The target is a DUF1488 domain-containing protein from Caulifigura coniformis.

Target sequence: MRIGMLPLEKQVVFHRDERWIEKDQAMGVTVEVAGRRVTCLVSEDVLKTHFGSLRIGRFQAFRENRQQIEEVIARKIQPGETALQLGLTDFEDSADFIPWER

Starting nanobody, numbered sequentially along the chain: QVQLQESGGGLVQSGGSLRLSCAASRNILDFVVIGWYRQAPGNQRELVASIFSDGSTLYVDSVKGRFTISRDIAENTVYLQMNSLNPEDTAVYYCKGSRYEGGPLERYWGKGTQVTVSS

Here is the predicted structure of the unmutated complex.
Amino acid sequence: MRIGMLPLEKQVVFHRDERWIEKDQAMGVTVEVAGRRVTCLVSEDVLKTHFGSLRIGRFQAFRENRQQIEEVIARKIQPGETALQLGLTDFEDSADFIPWER
Amino acid sequence: QVQLQESGGGLVQSGGSLRLSCAASRNILDFVVIGWYRQAPGNQRELVASIFSDGSTLYVDSVKGRFTISRDIAENTVYLQMNSLNPEDTAVYYCKGSRYEGGPLERYWGKGTQVTVSS
Repeated sequence: MRIGMLPLEKQVVFHRDERWIEKDQAMGVTVEVAGRRVTCLVSEDVLKTHFGSLRIGRFQAFRENRQQIEEVIARKIQPGETALQLGLTDFEDSADFIPWER
Repeated sequence: QVQLQESGGGLVQSGGSLRLSCAASRNILDFVVIGWYRQAPGNQRELVASIFSDGSTLYVDSVKGRFTISRDIAENTVYLQMNSLNPEDTAVYYCKGSRYEGGPLERYWGKGTQVTVSS
């Protein structure tokens, strides 16, 4: 799954270019992996289910949760991919949210 | 503080029904989404159903047509009606509520309620 657990993580640069992509029903963002550009898609279902976009809008939901989304992208992105699509199961609660009562 | 408490779990025969309740310590409209998740032994916790702030719902394919999520705003309670249960539905069921309060999204979990479906 995740490639490289070394102190120097795989070299991933996250762009601040989030945009809605109608044909994919997803928020797209550019990530550079070892100098190559990868388009990462975060589905509408993810934004609704995990980030409350129906209440605050899809752009606000993405931006308020950018750090978590980037952490998931970093875990899922593979060398050589030109695109990455994230769905509901990519954000299910295995790693991100175990604190009770918080 | 914010607390969620599940109830209604138990042992039921295959084909049977159960209704789970998730009682919230605050107005459920303060949550941007409330959902039910489940975790069987040895598996990841997985989404089952969500109810969004506008009252619309989402179900995973494995429960569509069998499970219904609903809410009673006056009682600050969200329900999961589970019909046509089968042994694959055996799991601990958790209620999750998510909200924004001046910062990043905050997520709250109940402690879970066991559902066991015998064959």

The structures and binding effects described here, however plausible, are computed rather than measured.

## Trial 1: Glu106 to Val, Arg107 to Glu

In the nanobody's CDR3, Glu106 has no lasting contact, while Arg107 hydrogen-bonds to the target's Gln68 and His50 backbone. Together the mutations are predicted to weaken binding greatly, leaving no reliable pose. Glutamate cannot donate hydrogen bonds as arginine does, a plausible cause, though Val106 may contribute.

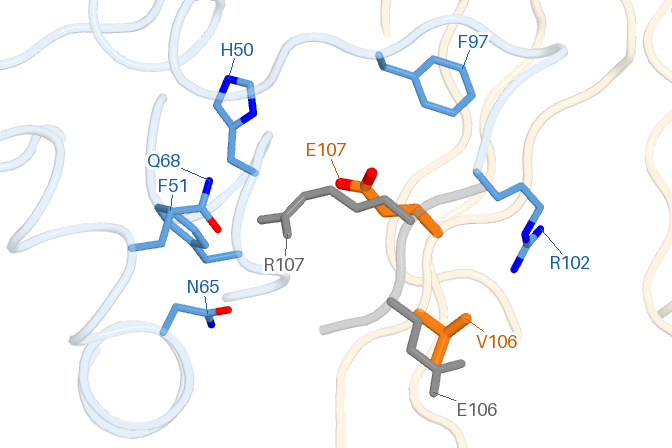
Arg107 to Glu and Glu106 to Val near target His50 and Gln68, with old side chains gray, new ones orange and target residues blue. These views use one predicted model apiece and draw its polar contacts as dashes; the discussion ignores those that don't recur across predictions.

## Trial 2: Phe52 to Tyr, Leu105 to Tyr

Phe52 in CDR2 rests against the target's Lys48, Thr49 and Leu54, and Leu105 in CDR3 against its Phe51. Predicted affinity decreases sharply, and the complex cannot be modelled with confidence. Either site may lack room for tyrosine or a partner for its hydroxyl.

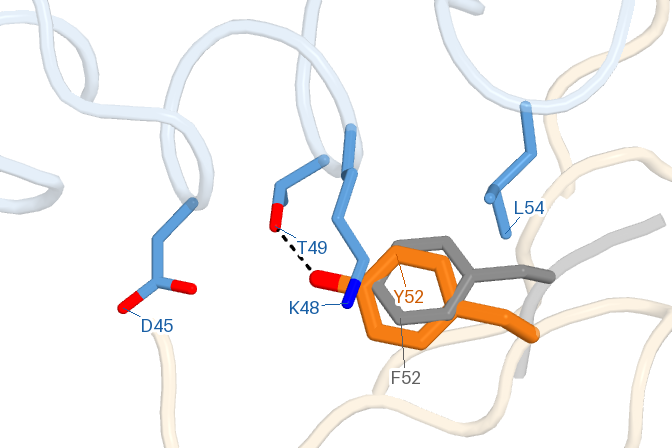
Phe52 to Tyr beside target Lys48, Thr49 and Leu54.

## Trial 3: Ser53 to Ile

Ser53 in CDR2 lies against the target's Arg55. The mutation is predicted to strengthen binding, and this design becomes the template for further mutations.

Ile53 only grazes target Leu54 and Arg55, but the nanobody's Val32 now reaches Leu54. Backbone hydrogen bonds from nanobody Leu29 and Phe31 to Arg55 disappear, as does Arg107's bond to target Gln68. Better nonpolar packing may outweigh those losses.

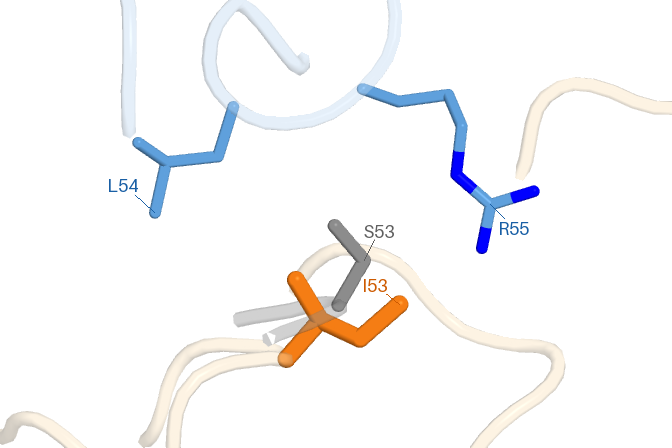
Ser53 to Ile beside target Leu54 and Arg55.

## Trial 4: Val33 to Asn, Tyr100 to Leu

Val33 in CDR1 brushes the target's Lys48 and Thr49. Tyr100 in CDR3 contacts target Gly52, Arg55 and Ile56 and hydrogen-bonds to Asn65 and the Phe51 backbone. A large decrease in predicted affinity follows, with no dependable pose. Losing the ring may be responsible, but the polar Asn33 could also be unwelcome.

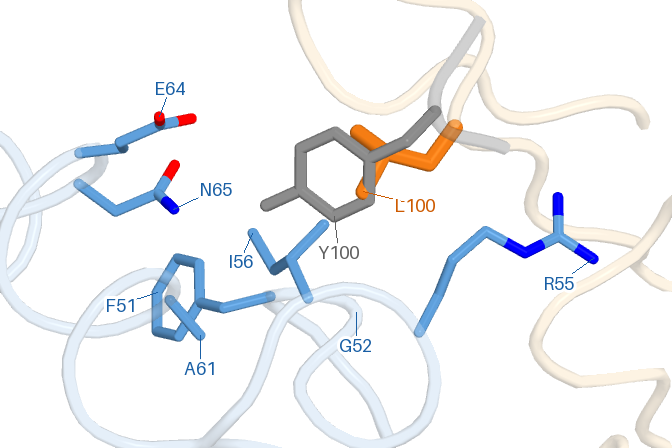
Tyr100 to Leu among target Phe51, Gly52, Arg55, Ile56 and Asn65.

## Trial 5: Ile53 to Phe

The template's Ile53 makes light contact with target Leu54 and Arg55. Predicted affinity is essentially unchanged, so isoleucine stays. The ring meets both residues more fully and nanobody Leu29 regains its backbone bond to Arg55, but Val32 loses target Leu54. These changes may cancel out.

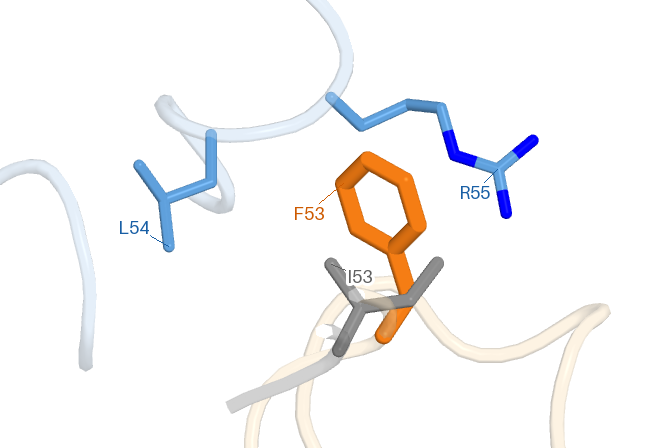
Ile53 to Phe beside target Leu54 and Arg55.

## Trial 6: Tyr100 to Gln

The nanobody's Tyr100 combines ring packing against target Gly52, Arg55 and Ile56 with hydrogen bonds to Phe51 and Asn65. Glutamine is predicted to weaken binding. It still contacts Arg55 and Ile56 and adds a backbone hydrogen bond to Arg55, but loses the rest. A flexible amide is probably a poor substitute for a broad, flat ring.

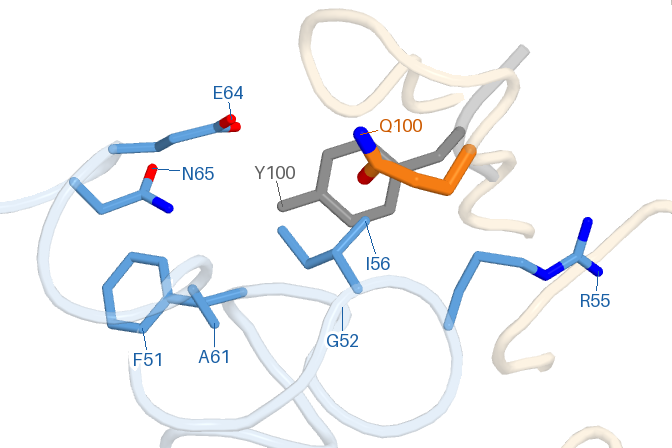
Tyr100 to Gln near target Gly52, Arg55, Ile56 and Asn65.

## Trial 7: Tyr100 to Pro

Proline now replaces the same tyrosine, which spans the target's Gly52, Arg55 and Ile56. Predicted affinity decreases steeply, and no trustworthy pose emerges. Proline lacks the aromatic ring's reach and restricts the backbone, so it may also distort CDR3.

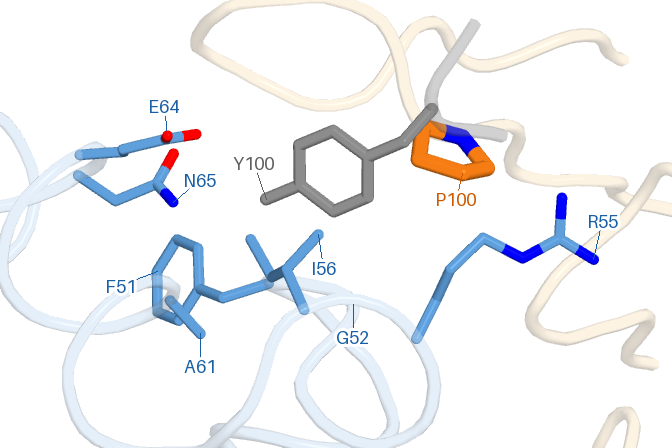
Tyr100 to Pro near target Gly52, Arg55 and Ile56.

## Trial 8: Ile53 to Leu

The nanobody's Ile53, which skims target Leu54 and Arg55, is exchanged for its isomer. This is predicted to weaken binding. Leu53 keeps only a faint contact with Arg55. Since isoleucine and phenylalanine both reach Leu54, shape may matter here beyond hydrophobicity, although such light contacts are thin evidence.

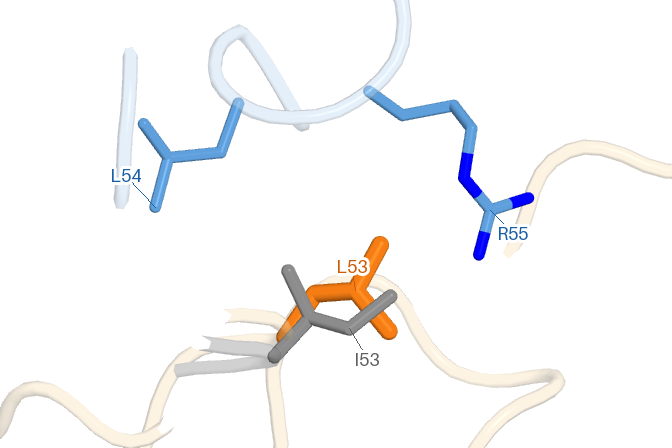
Ile53 to Leu beside target Leu54 and Arg55.

## Trial 9: Val32 to Tyr

Val32 in CDR1 nestles against the target's Gly52, Leu54 and Arg55. With tyrosine, predicted affinity decreases. Tyr32 keeps Gly52 and hydrogen-bonds to the target's His50 backbone, and nanobody Trp109 picks up target Asp96, yet position 32 loses Leu54 and Arg55. The compact valine seems to fit this patch better.

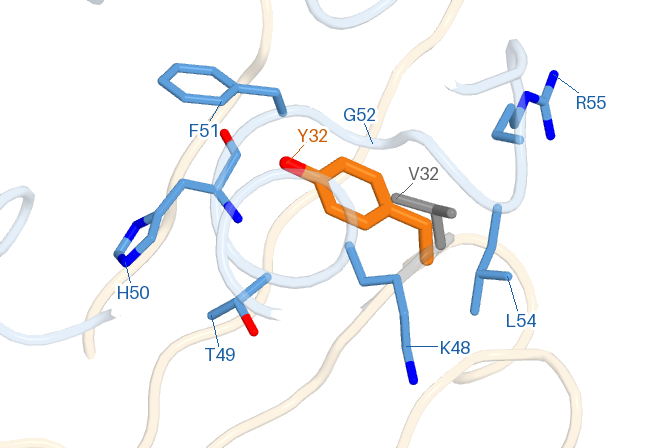
Val32 to Tyr near target His50, Gly52, Leu54 and Arg55.

## Trial 10: Asp30 to Gly, Val32 to Ile

In CDR1, Asp30 just reaches target Arg55, while Val32 contacts Gly52, Leu54 and Arg55. The pair is predicted to weaken binding. Gly30 has no lasting contact, and Ile32 loses Leu54, as tyrosine did. The larger side chain may fit poorly, or removing a negative charge near Arg55 may be the cost.

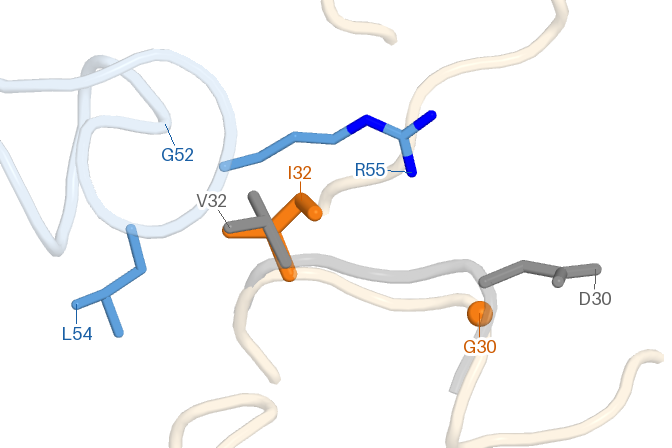
Val32 to Ile and Asp30 to Gly near target Gly52, Leu54 and Arg55.

## Trial 11: Phe52 to Val

The nanobody's Phe52 covers target Lys48, Thr49 and Leu54. Predicted affinity decreases markedly. Val52 no longer reaches Thr49, and the surroundings shift: Val32 loses target Leu54, and Arg107 trades the target's His50 for Gln68. New contacts from nanobody Leu29 and Asp54 apparently cannot make up for the missing ring.

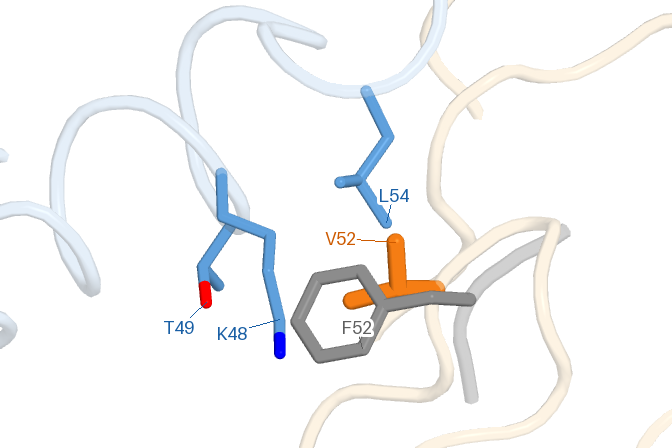
Phe52 to Val beside target Lys48, Thr49 and Leu54.

## Trial 12: Lys96 to Ser

Lys96, at the base of CDR3, forms a salt bridge with the target's Asp96. Serine is predicted to weaken binding. Short and uncharged, it makes no lasting contact, and nanobody Arg107 also loses its bond to target His50. The charge pair may help hold this part of the interface together.

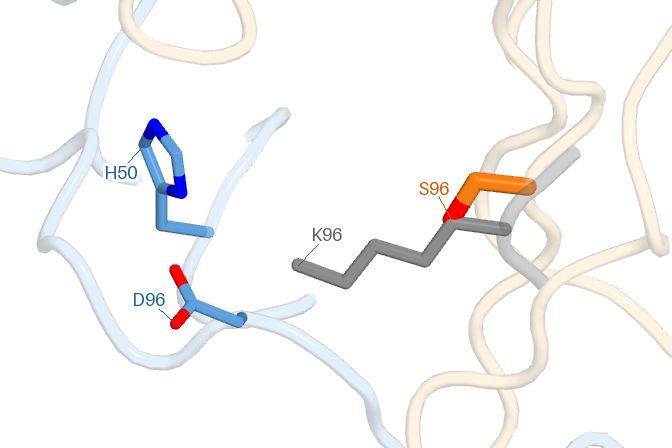
Lys96 to Ser near target His50 and Asp96.

## Trial 13: Tyr100 to Phe

This mutation removes only the hydroxyl from the nanobody's Tyr100, which hydrogen-bonds to target Asn65 and the Phe51 backbone. Predicted affinity increases, and Phe100 joins Ile53 in the template.

The hydrogen bonds vanish, while the ring stays against target Gly52, Arg55 and Ile56. Burying a hydroxyl means stripping away its water, and those bonds may not have repaid that cost. The ring appears to be what this site needs.

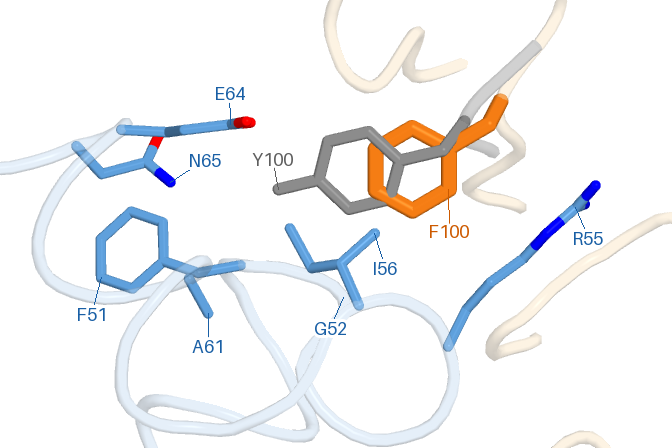
Tyr100 to Phe among target Phe51, Gly52, Arg55, Ile56 and Asn65.

## Trial 14: Leu58 to His, Phe100 to Val

Leu58 in CDR2 leans on the target's Asp45 and Leu88, and Phe100 on its Gly52, Arg55 and Ile56. The combination is predicted to weaken binding severely and yields no reliable pose. One nonpolar contact turns polar while another shrinks, and either could account for the result.

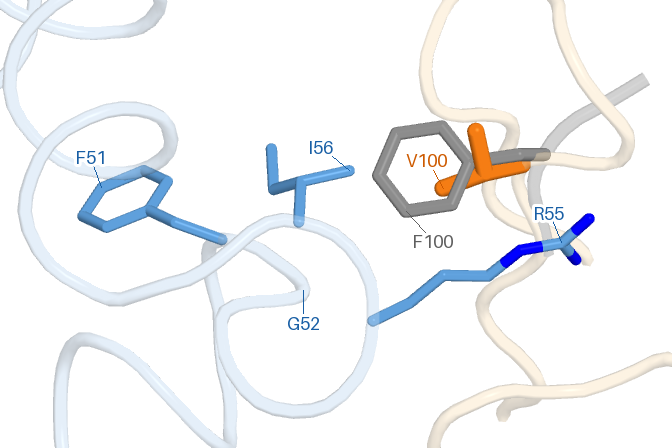
Phe100 to Val, laid onto the earlier design's pose, near target Gly52, Arg55 and Ile56.

## Trial 15: Leu29 to Ser, Arg99 to Leu

Neither Leu29 in CDR1 nor Arg99 in CDR3 has a lasting target contact in the template. Predicted affinity increases, and both mutations are carried forward. Ser29 only brushes target Arg55 and Leu99 makes no steady contact, so the contacts do not explain the gain, and neither mutation can be credited alone.

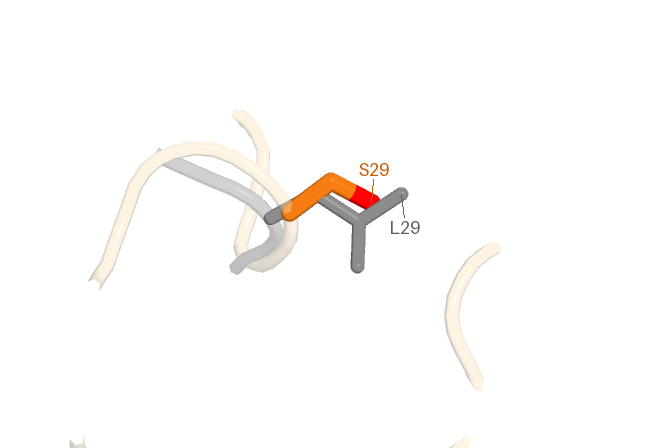
Leu29 to Ser, with no target residue close enough to be drawn.

## Trial 16: Phe52 to Val

This mutation returns in the updated template, where Phe52 still contacts target Lys48, Thr49 and Leu54. Again it is predicted to weaken binding greatly. Val52 keeps only Leu54, and nanobody Val32 loses target Gly52 and Leu54. The nanobody's Val33, Ile53 and Asp54 gain contacts, but the repeated result suggests that neighbors cannot stand in for the ring.

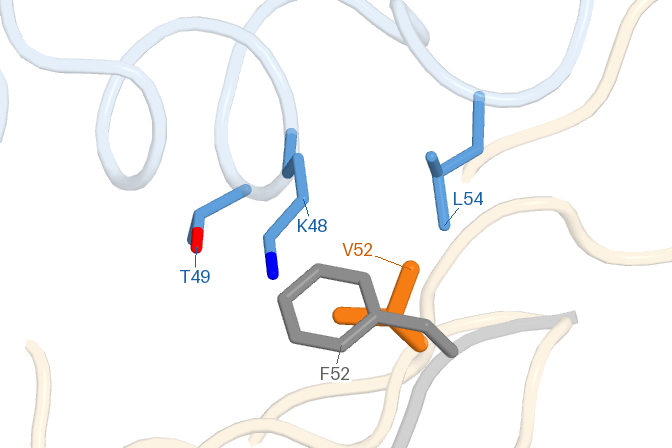
Phe52 to Val near target Lys48, Thr49 and Leu54.

## Trial 17: Phe100 to Ser

The nanobody's Phe100 lies across target Gly52, Arg55 and Ile56. Serine brings a large decrease in predicted affinity. It hardly reaches Arg55, and although nanobody Leu105 gains target Gly52, Val32 loses target Leu54. A small polar side chain probably leaves too much of this surface uncovered.

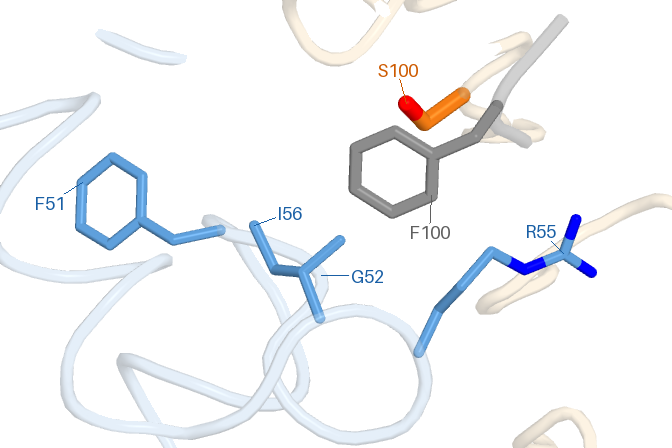
Phe100 to Ser near target Gly52, Arg55 and Ile56.

## Trial 18: Gly102 to Arg

Gly102 in CDR3 has no lasting contact with the target. Predicted affinity stays about the same, and the template keeps glycine. Arginine finds no partner either, suggesting that this position faces solvent.

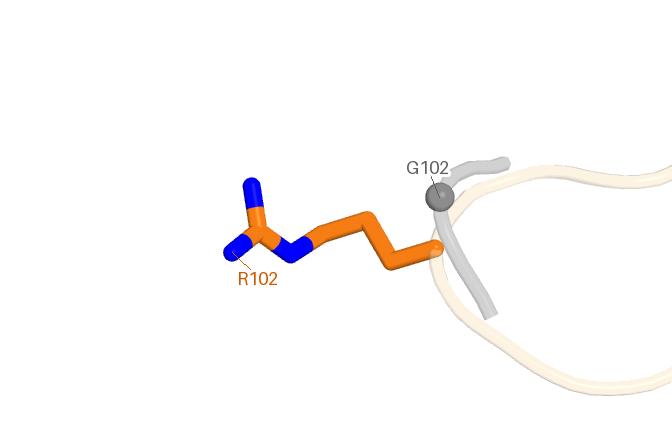
Gly102 to Arg, with no target residue close enough to be drawn.

## Trial 19: Leu58 to Gly

The nanobody's Leu58 sits against target Asp45 and Leu88. Removing its side chain is predicted to weaken binding drastically, and no credible pose remains. Glycine probably leaves a gap and may also loosen the strand that carries it.

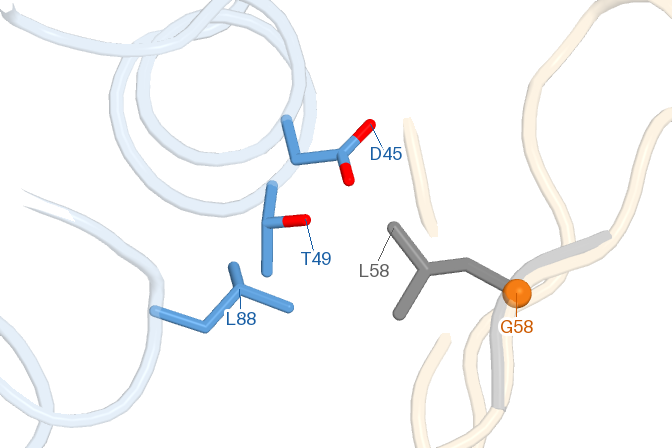
Leu58 to Gly, laid onto the earlier design's pose, near target Asp45, Thr49 and Leu88.

## The resulting design

The best design comes from trial 15 and carries Leu29 to Ser, Ser53 to Ile, Arg99 to Leu and Tyr100 to Phe. Its predicted affinity is far higher than the starting nanobody's, and its interface is modelled with moderate confidence.

Final sequence: QVQLQESGGGLVQSGGSLRLSCAASRNISDFVVIGWYRQAPGNQRELVASIFIDGSTLYVDSVKGRFTISRDIAENTVYLQMNSLNPEDTAVYYCKGSLFEGGPLERYWGKGTQVTVSS

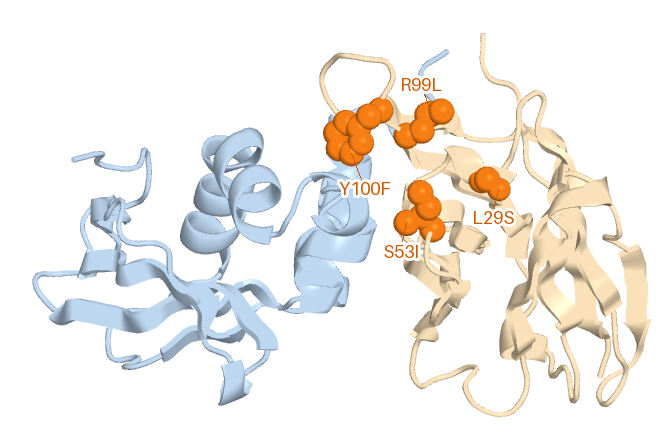
The whole final complex, with the target pale blue, the nanobody pale orange and side chains that differ from the start as orange spheres.

## What this target wants

The predictions favor nonpolar coverage of the target's surface from Asp45 to Ile56. On the nanobody, that means phenylalanine at 100 against target Gly52, Arg55 and Ile56, phenylalanine at 52 against Lys48, Thr49 and Leu54, and leucine at 58 against Asp45 and Leu88. Beside them, a compact valine suits position 32, and isoleucine or phenylalanine suits 53.

They also favor keeping nanobody Lys96 for its salt bridge to target Asp96, and more tentatively Arg107 at target His50 and Leu105 at Phe51, which were changed only in paired mutations. Framework residues Gln44 and Leu47 add contacts with target Asp93, Leu88 and Glu92 but are untested. Ser29 and Leu99 are favored as a pair, for unclear reasons.

The predictions argue against shrinking nanobody positions 52, 58 or 100, enlarging 32, placing leucine at 53, or giving up well-fitted packing for an extra hydrogen bond.